The binder covered a largely helical face of a DinB-like domain-containing protein from an Acidobacteriota bacterium, along with neighboring strands and loops. This surface mixed aromatic and aliphatic side chains with histidines, arginines and glutamates.

Target sequence: MKRILATIAAVIFLGTCACHAQDGNPVSAQLKGSWANIRDLLTKMADKMPDENYRFKPTPELQDFGQRMAHVITFSMRACSQVKGEQKNLSFSATPTKAEVAAAMKQANDECDSVFNSLTDADLQKMINAGRGGQRSEFALLEGLVLEHSQEVYGYSAVYLRLKGIVPPSSERNER

Starting minibinder, 75 residues: SEDEELVELYRSNFDAADEFIKKNNLPAKNPRFDSILRAASKSSDPSALSSYFSQIQELIDLFVGGDKFIDFLFD

Nothing was measured in a lab: every structure was predicted, and every effect was judged by computation. Each design added substitutions to the incumbent, the best binder up to that point, and was compared with it.

## Design 1: positions 8 and 12

With Glu8 to Trp and Ser12 to Thr, the binder was predicted to perform far worse than the incumbent. Both original residues, in its first helix, had hydrogen-bonded to the target's Arg136, and Ser12 had rested against target Gly133. The variant had no reliable pose. Added bulk may have crowded the site, but neither substitution was tested alone.

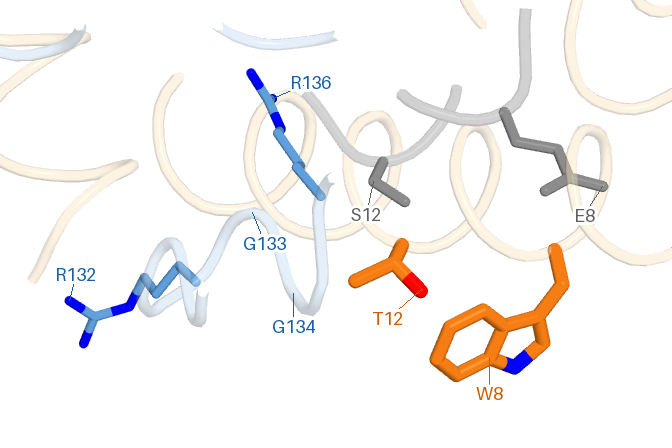
Glu8 to Trp and Ser12 to Thr near target Arg132, Gly133 and Arg136, with old side chains gray, new ones orange and target residues blue. Dashes in these pictures mark polar contacts in a single prediction; the text follows the consensus of the predictions, so the two can differ.

## Design 2: position 9

Incorporating Leu9 to Tyr was expected to reduce affinity sharply. Leu9 had packed against the target's Arg136 and Ala140, and with tyrosine the binder could not be placed confidently. A long, rigid ring ending in a hydroxyl presumably fitted poorly in a space that suited leucine.

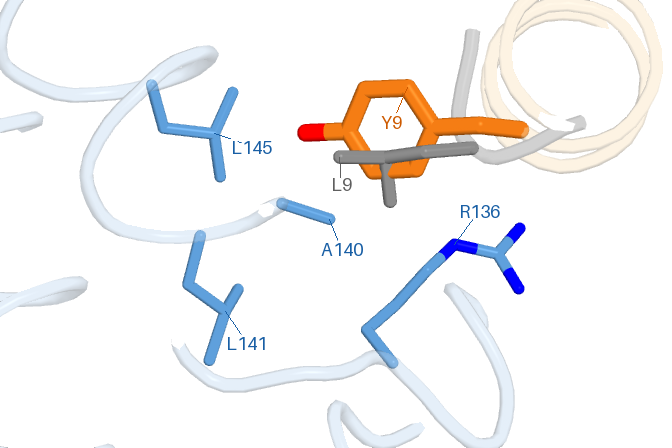
Leu9 to Tyr beside target Arg136, Ala140, Leu141 and Leu145.

## Design 3: positions 9, 58 and 72

The variant carrying Leu9 to Lys, Glu58 to Val and Phe72 to Trp probably bound much less strongly, according to the prediction. No dependable pose emerged. Lysine brought positive charge to a packing site beside the target's Arg136, valine could not keep Glu58's salt bridge to target Arg68, and tryptophan enlarged a ring that had lain against target Arg132. Any of these could have contributed.

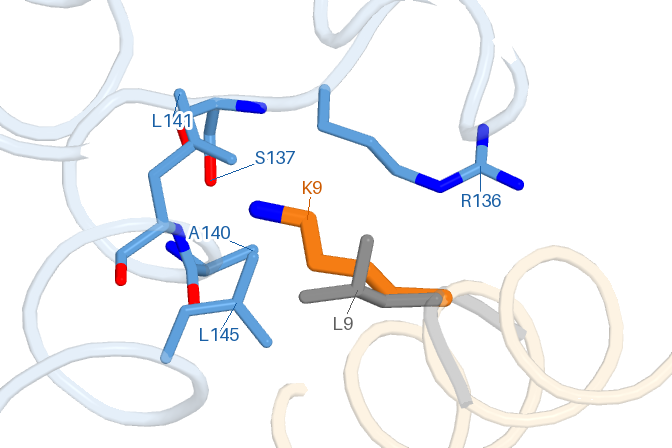
Leu9 to Lys among target Arg136, Ala140 and Leu145.

## Design 4: positions 6, 50 and 73

Combining Leu6 to Met, Ser50 to His and Leu73 to Ser gave a form modelled as far inferior to the incumbent. Leu6 had packed against the target's Phe139, Ala140 and Glu143, while Ser50 had only grazed target Glu148 and His149. Leu73 had contacted target Phe75 and paired its backbone with that of target Arg132. The new pose was uncertain, so lost hydrophobic packing was only a plausible explanation.

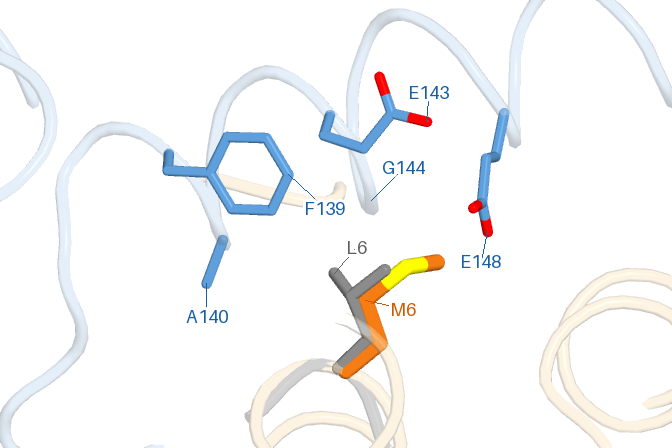
Leu6 to Met near target Phe139, Ala140 and Glu143.

## Design 5: position 71

Introducing Asp71 to Tyr was predicted to cut affinity steeply. Asp71, in the binder's fourth helix, had formed a salt bridge with the target's Arg78, and the variant found no convincing placement. As a lone substitution, it suggested that this position needed the negative charge, the small size, or both.

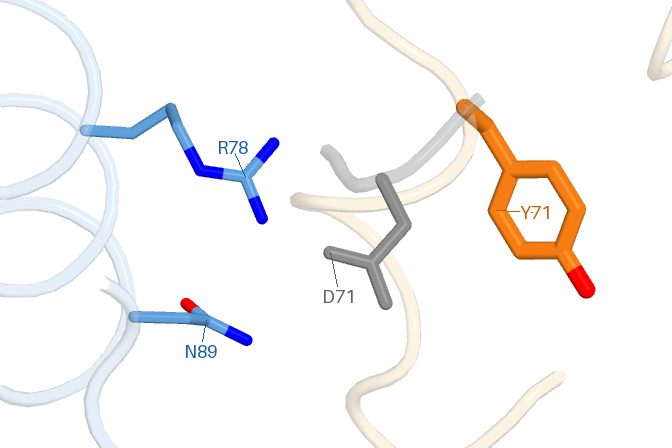
Asp71 to Tyr beside target Arg78 and Asn89.

## Design 6: positions 8 and 19

The Glu8 to Lys and Glu19 to Asp variant was computed to bind much less strongly. Glu8 had made a backbone hydrogen bond with the target's Arg136, and Glu19 a salt bridge with target Arg132. Without a trustworthy new pose, I could only infer that lysine repelled one arginine or that the shorter aspartate fell short of the other.

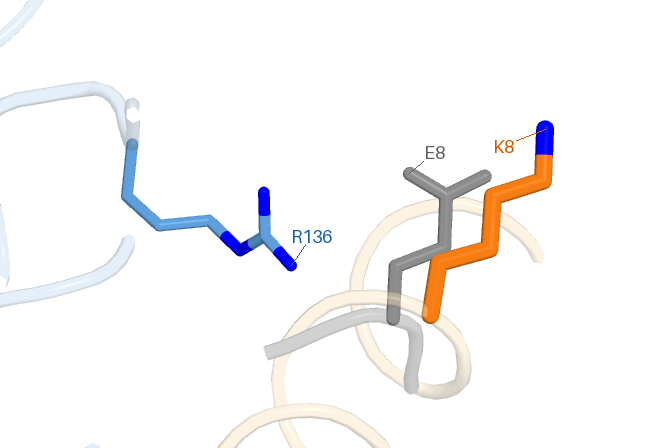
Glu8 to Lys beside target Arg136.

## Design 7: positions 9, 54 and 72

With Leu9 to Asn, Ser54 to Asn and Phe72 to Asp, predicted performance fell far below the incumbent's. Ser54 had lain against the target's Glu152, and the other two had packed on target Arg136 and Arg132, respectively. The complex was no longer modelled confidently. Polar replacements for leucine and phenylalanine probably sacrificed useful packing, though their effects could not be separated.

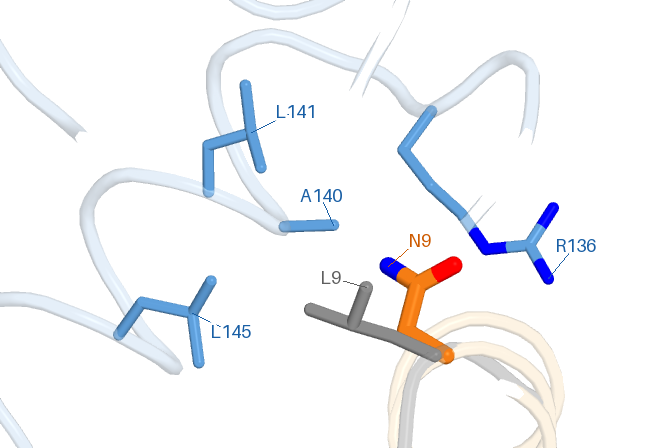
Leu9 to Asn near target Arg136, Ala140 and Leu145.

## Design 8: positions 5, 9 and 72

Incorporating Glu5 to Arg, Leu9 to Asn and Phe72 to Thr was expected to weaken affinity greatly. Glu5 had hydrogen-bonded to the target's Ser137 and touched target Ala140. Again the pose was unreliable. Besides reversing a charge, this design gave up the same two hydrophobic side chains as the previous one, a possible common cause.

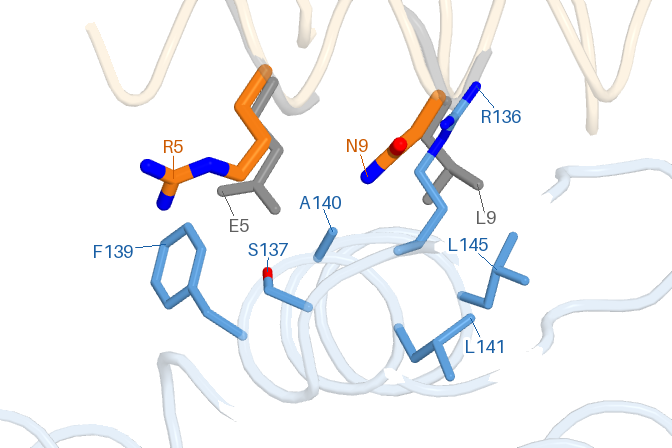
Glu5 to Arg and Leu9 to Asn near target Arg136, Ser137 and Ala140.

## Design 9: positions 32, 46 and 61

The variant with Arg32 to Gly, Pro46 to Asp and Asp61 to Leu probably bound less strongly, as modelled. Arg32 had made no consistent target contact, and Pro46 had only brushed the target's Glu148. Asp61 had hydrogen-bonded to target Gln63 and His71, which a leucine side chain could not do. No firm pose was obtained, and the other substitutions might also have unsettled the binder's own helices.

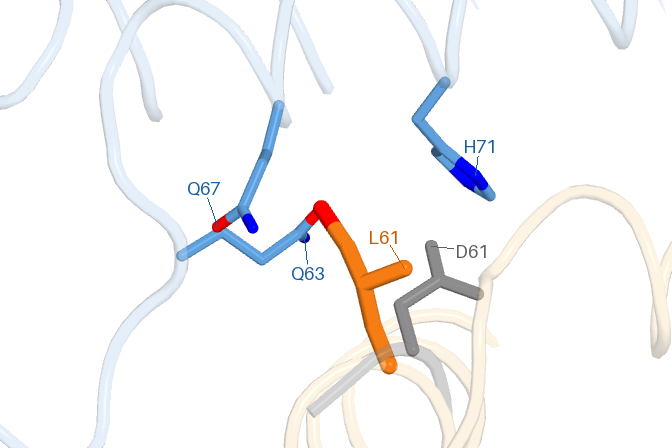
Asp61 to Leu beside target Gln63, Gln67 and His71.

## Design 10: positions 54 and 67

The form with Ser54 to Thr and Asp67 to Asn was predicted to outperform the incumbent. In the third helix, Ser54 had packed against the target's Glu152, whereas Thr54 packed against target His149 and Tyr156, perhaps helped by its extra methyl group. In a binder loop, Asp67 had lacked a steady partner, but Asn67 hydrogen-bonded to the backbone of target Leu90. Unlike a carboxylate, an amide could act as a donor there.

Elsewhere, binder Glu8 and Asp75 gained salt bridges to target Arg136 and Arg132, while binder Tyr10 and Phe74 lost hydrogen bonds to target Glu148 and Gln82. Neither substitution could take sole credit, and both were carried forward.

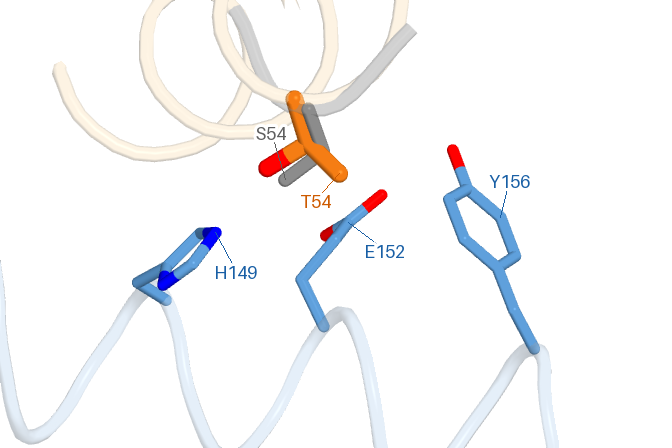
Ser54 to Thr among target His149, Glu152 and Tyr156.

## Design 11: positions 9, 55 and 74

Adding Leu9 to Arg, Gln55 to Glu and Phe74 to Met was computed to reduce affinity severely. Leu9 now also reached the target's Leu145, Gln55 had scarcely met target Tyr156, and Phe74 had packed against target Phe75, Arg78, Ala79, Gln82 and Leu145. The variant had no credible pose. Charge at position 9 and loss of the broad ring at 74 were the likelier causes.

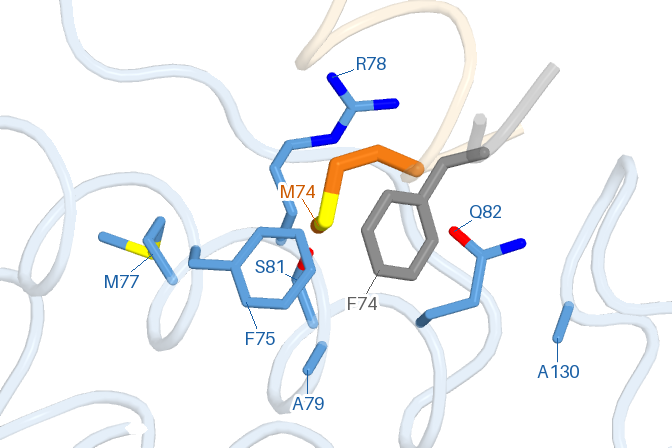
Phe74 to Met near target Phe75, Arg78, Ala79 and Gln82.

## Design 12: positions 72 and 73

The Phe72 to Tyr and Leu73 to Glu variant was expected to bind much less strongly. Both original residues had made backbone hydrogen bonds with the target's Arg132, with Phe72 packing on that arginine and Leu73 on target Phe75. Placement became uncertain. A carboxylate against a phenyl ring seemed the harsher change, although the added hydroxyl could not be excluded.

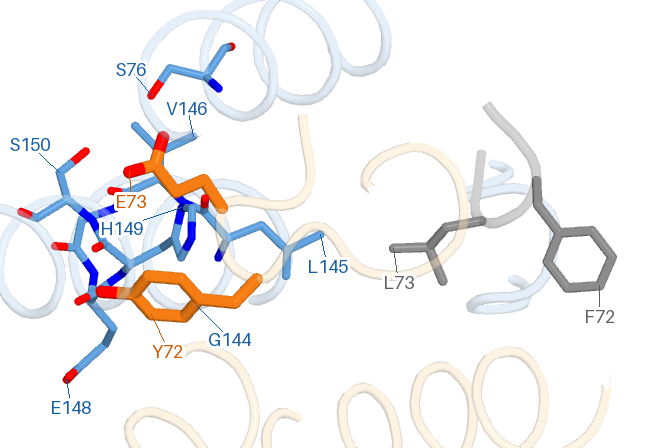
Phe72 to Tyr and Leu73 to Glu, with target Leu145, Glu148 and His149.

## Design 13: position 2

Against the target, the Glu2 to Met form was predicted to perform better than the incumbent. Near the start of the first helix, Glu2 had packed against the target's Phe139. Met2 kept that contact and also reached target Val27. A flexible, nonpolar side chain evidently suited this hydrophobic patch better than a charged one, and Met2 was retained.

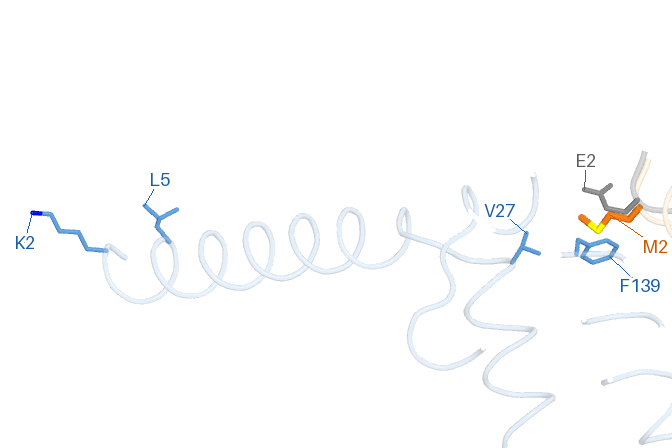
Glu2 to Met beside target Val27 and Phe139.

## Design 14: position 9

Incorporating Leu9 to Ile was predicted to lower affinity sharply. Ile9 preserved leucine's packing on the target's Arg136, Ala140 and Leu145 and added target Leu141. Binder Asn13 and Ser50 gained contacts too, but binder Leu73 lost its backbone pairing with target Arg132, and binder Glu58 left target Tyr156. The local contacts did not explain so large a drop. Branching close to the backbone may have shifted how the helix sat.

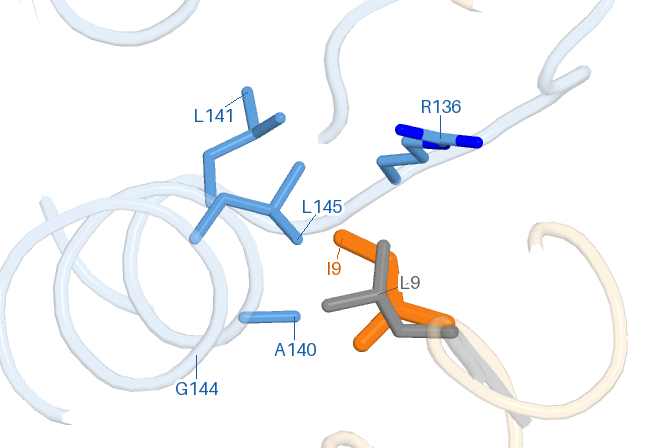
Leu9 to Ile among target Arg136, Ala140, Leu141 and Leu145.

## Design 15: positions 13, 21 and 57

The variant with Asn13 to Leu, Ile21 to Leu and Gln57 to Met was modelled as binding about as strongly as the incumbent. Leu13 packed on the target's Gly133, which asparagine had only skimmed, and position 21 remained without a steady target contact. Met57 gave up glutamine's hydrogen bond to target His71, kept its packing on His71 and Phe75, and added target His149. These and other gains and losses apparently cancelled, and the incumbent stayed.

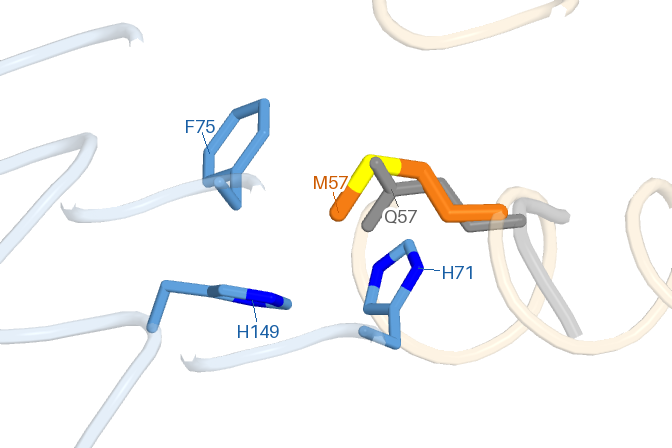
Gln57 to Met near target His71, Phe75 and His149.

## Design 16: positions 55, 57 and 75

With Gln55 to Glu, Gln57 to Ser and Asp75 to Glu, the binder's computed performance surpassed the incumbent's. Ser57 kept the hydrogen bond to the target's His71 and the contact with target Phe75, but no longer packed on the histidine. Glu55 came only marginally into contact with target Tyr156, and Glu75, like the aspartate before it, merely grazed target Arg132.

The smaller serine may have let its helix settle differently: binder Phe53, Glu58 and Leu62 gained packing on target Leu145, His71 and Gln63, respectively, although binder Asp61 lost its hydrogen bond to Gln63. No substitution was isolated, and all three were kept.

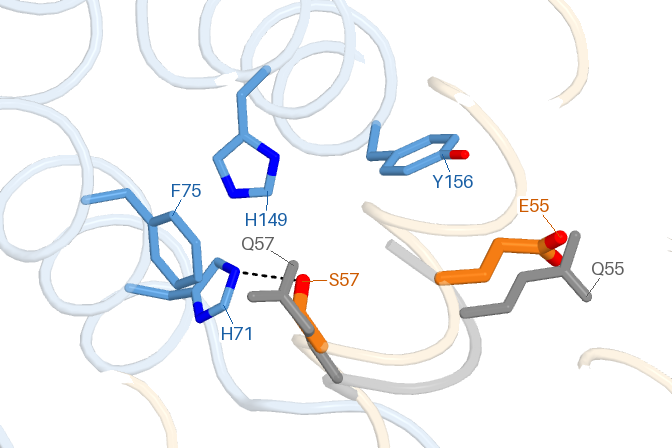
Gln55 to Glu and Gln57 to Ser near target His71, Phe75 and Tyr156.

## Design 17: positions 2 and 69

Introducing Met2 to Tyr and Phe69 to Arg was expected to reduce affinity drastically. Met2 had lain against the target's Val27 and Phe139, and Phe69 against target Phe75. The variant could not be positioned with confidence. Tyrosine may have been too rigid for the first patch, or arginine too polar for the second.

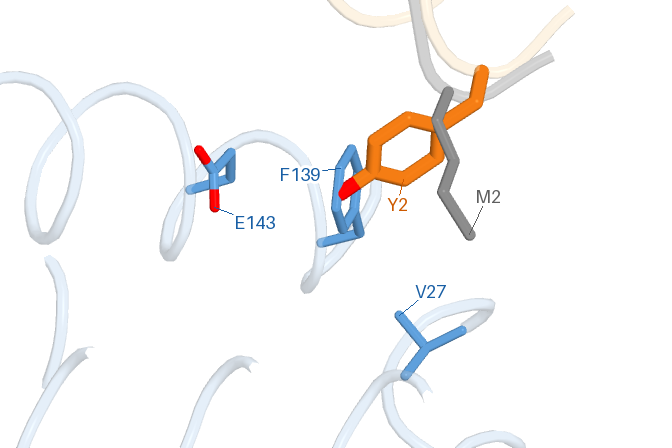
Met2 to Tyr near target Val27, Phe139 and Glu143.

## What the target wanted

Design 16 was the best overall, predicted to be far better than the start and modelled with a confident interface. It carried Glu2 to Met, Ser54 to Thr, Gln55 to Glu, Gln57 to Ser, Asp67 to Asn and Asp75 to Glu.

Final sequence: SMDEELVELYRSNFDAADEFIKKNNLPAKNPRFDSILRAASKSSDPSALSSYFTEISELIDLFVGGNKFIDFLFE

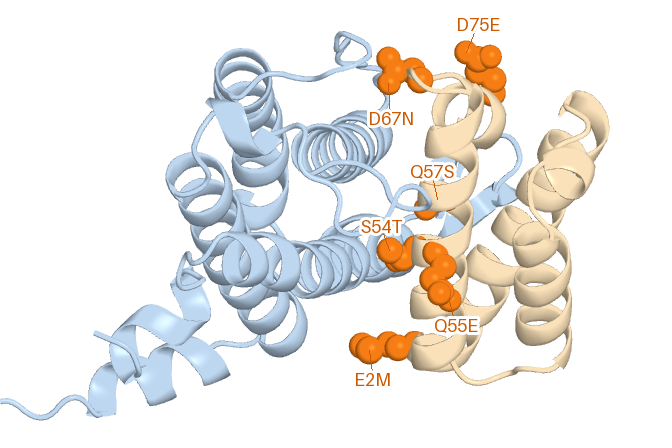
The final complex, with the target pale blue, the binder pale orange and side chains that differ from the start as orange spheres.

The predictions favored hydrophobic packing at both ends of the binder. In the first helix, that meant Met2 against target Val27 and Phe139, Leu6 against target Phe139 and Ala140, and especially Leu9 against target Arg136, Ala140 and Leu145. In the fourth, Phe69 and Ile70 covered target Phe75, Phe74 reached target Leu145, and Phe72 and Leu73 held target Arg132 through backbone hydrogen bonds.

They also favored acids facing the target's arginines, with binder Glu8 at Arg136, Glu58 at Arg68 and Asp71 at Arg78. Compact polar side chains suited its histidines, with binder Thr54 at His149 and Ser57 and Asp61 at His71, while binder Asn67 reached the target backbone at Leu90.

The clearest things to avoid were replacing binder Leu9, even with isoleucine, and trading binder Asp71 for an aromatic ring. Placing positive charge near the target's arginines or making the binder's hydrophobic contacts polar also looked unfavorable, though that evidence came mostly from combined substitutions.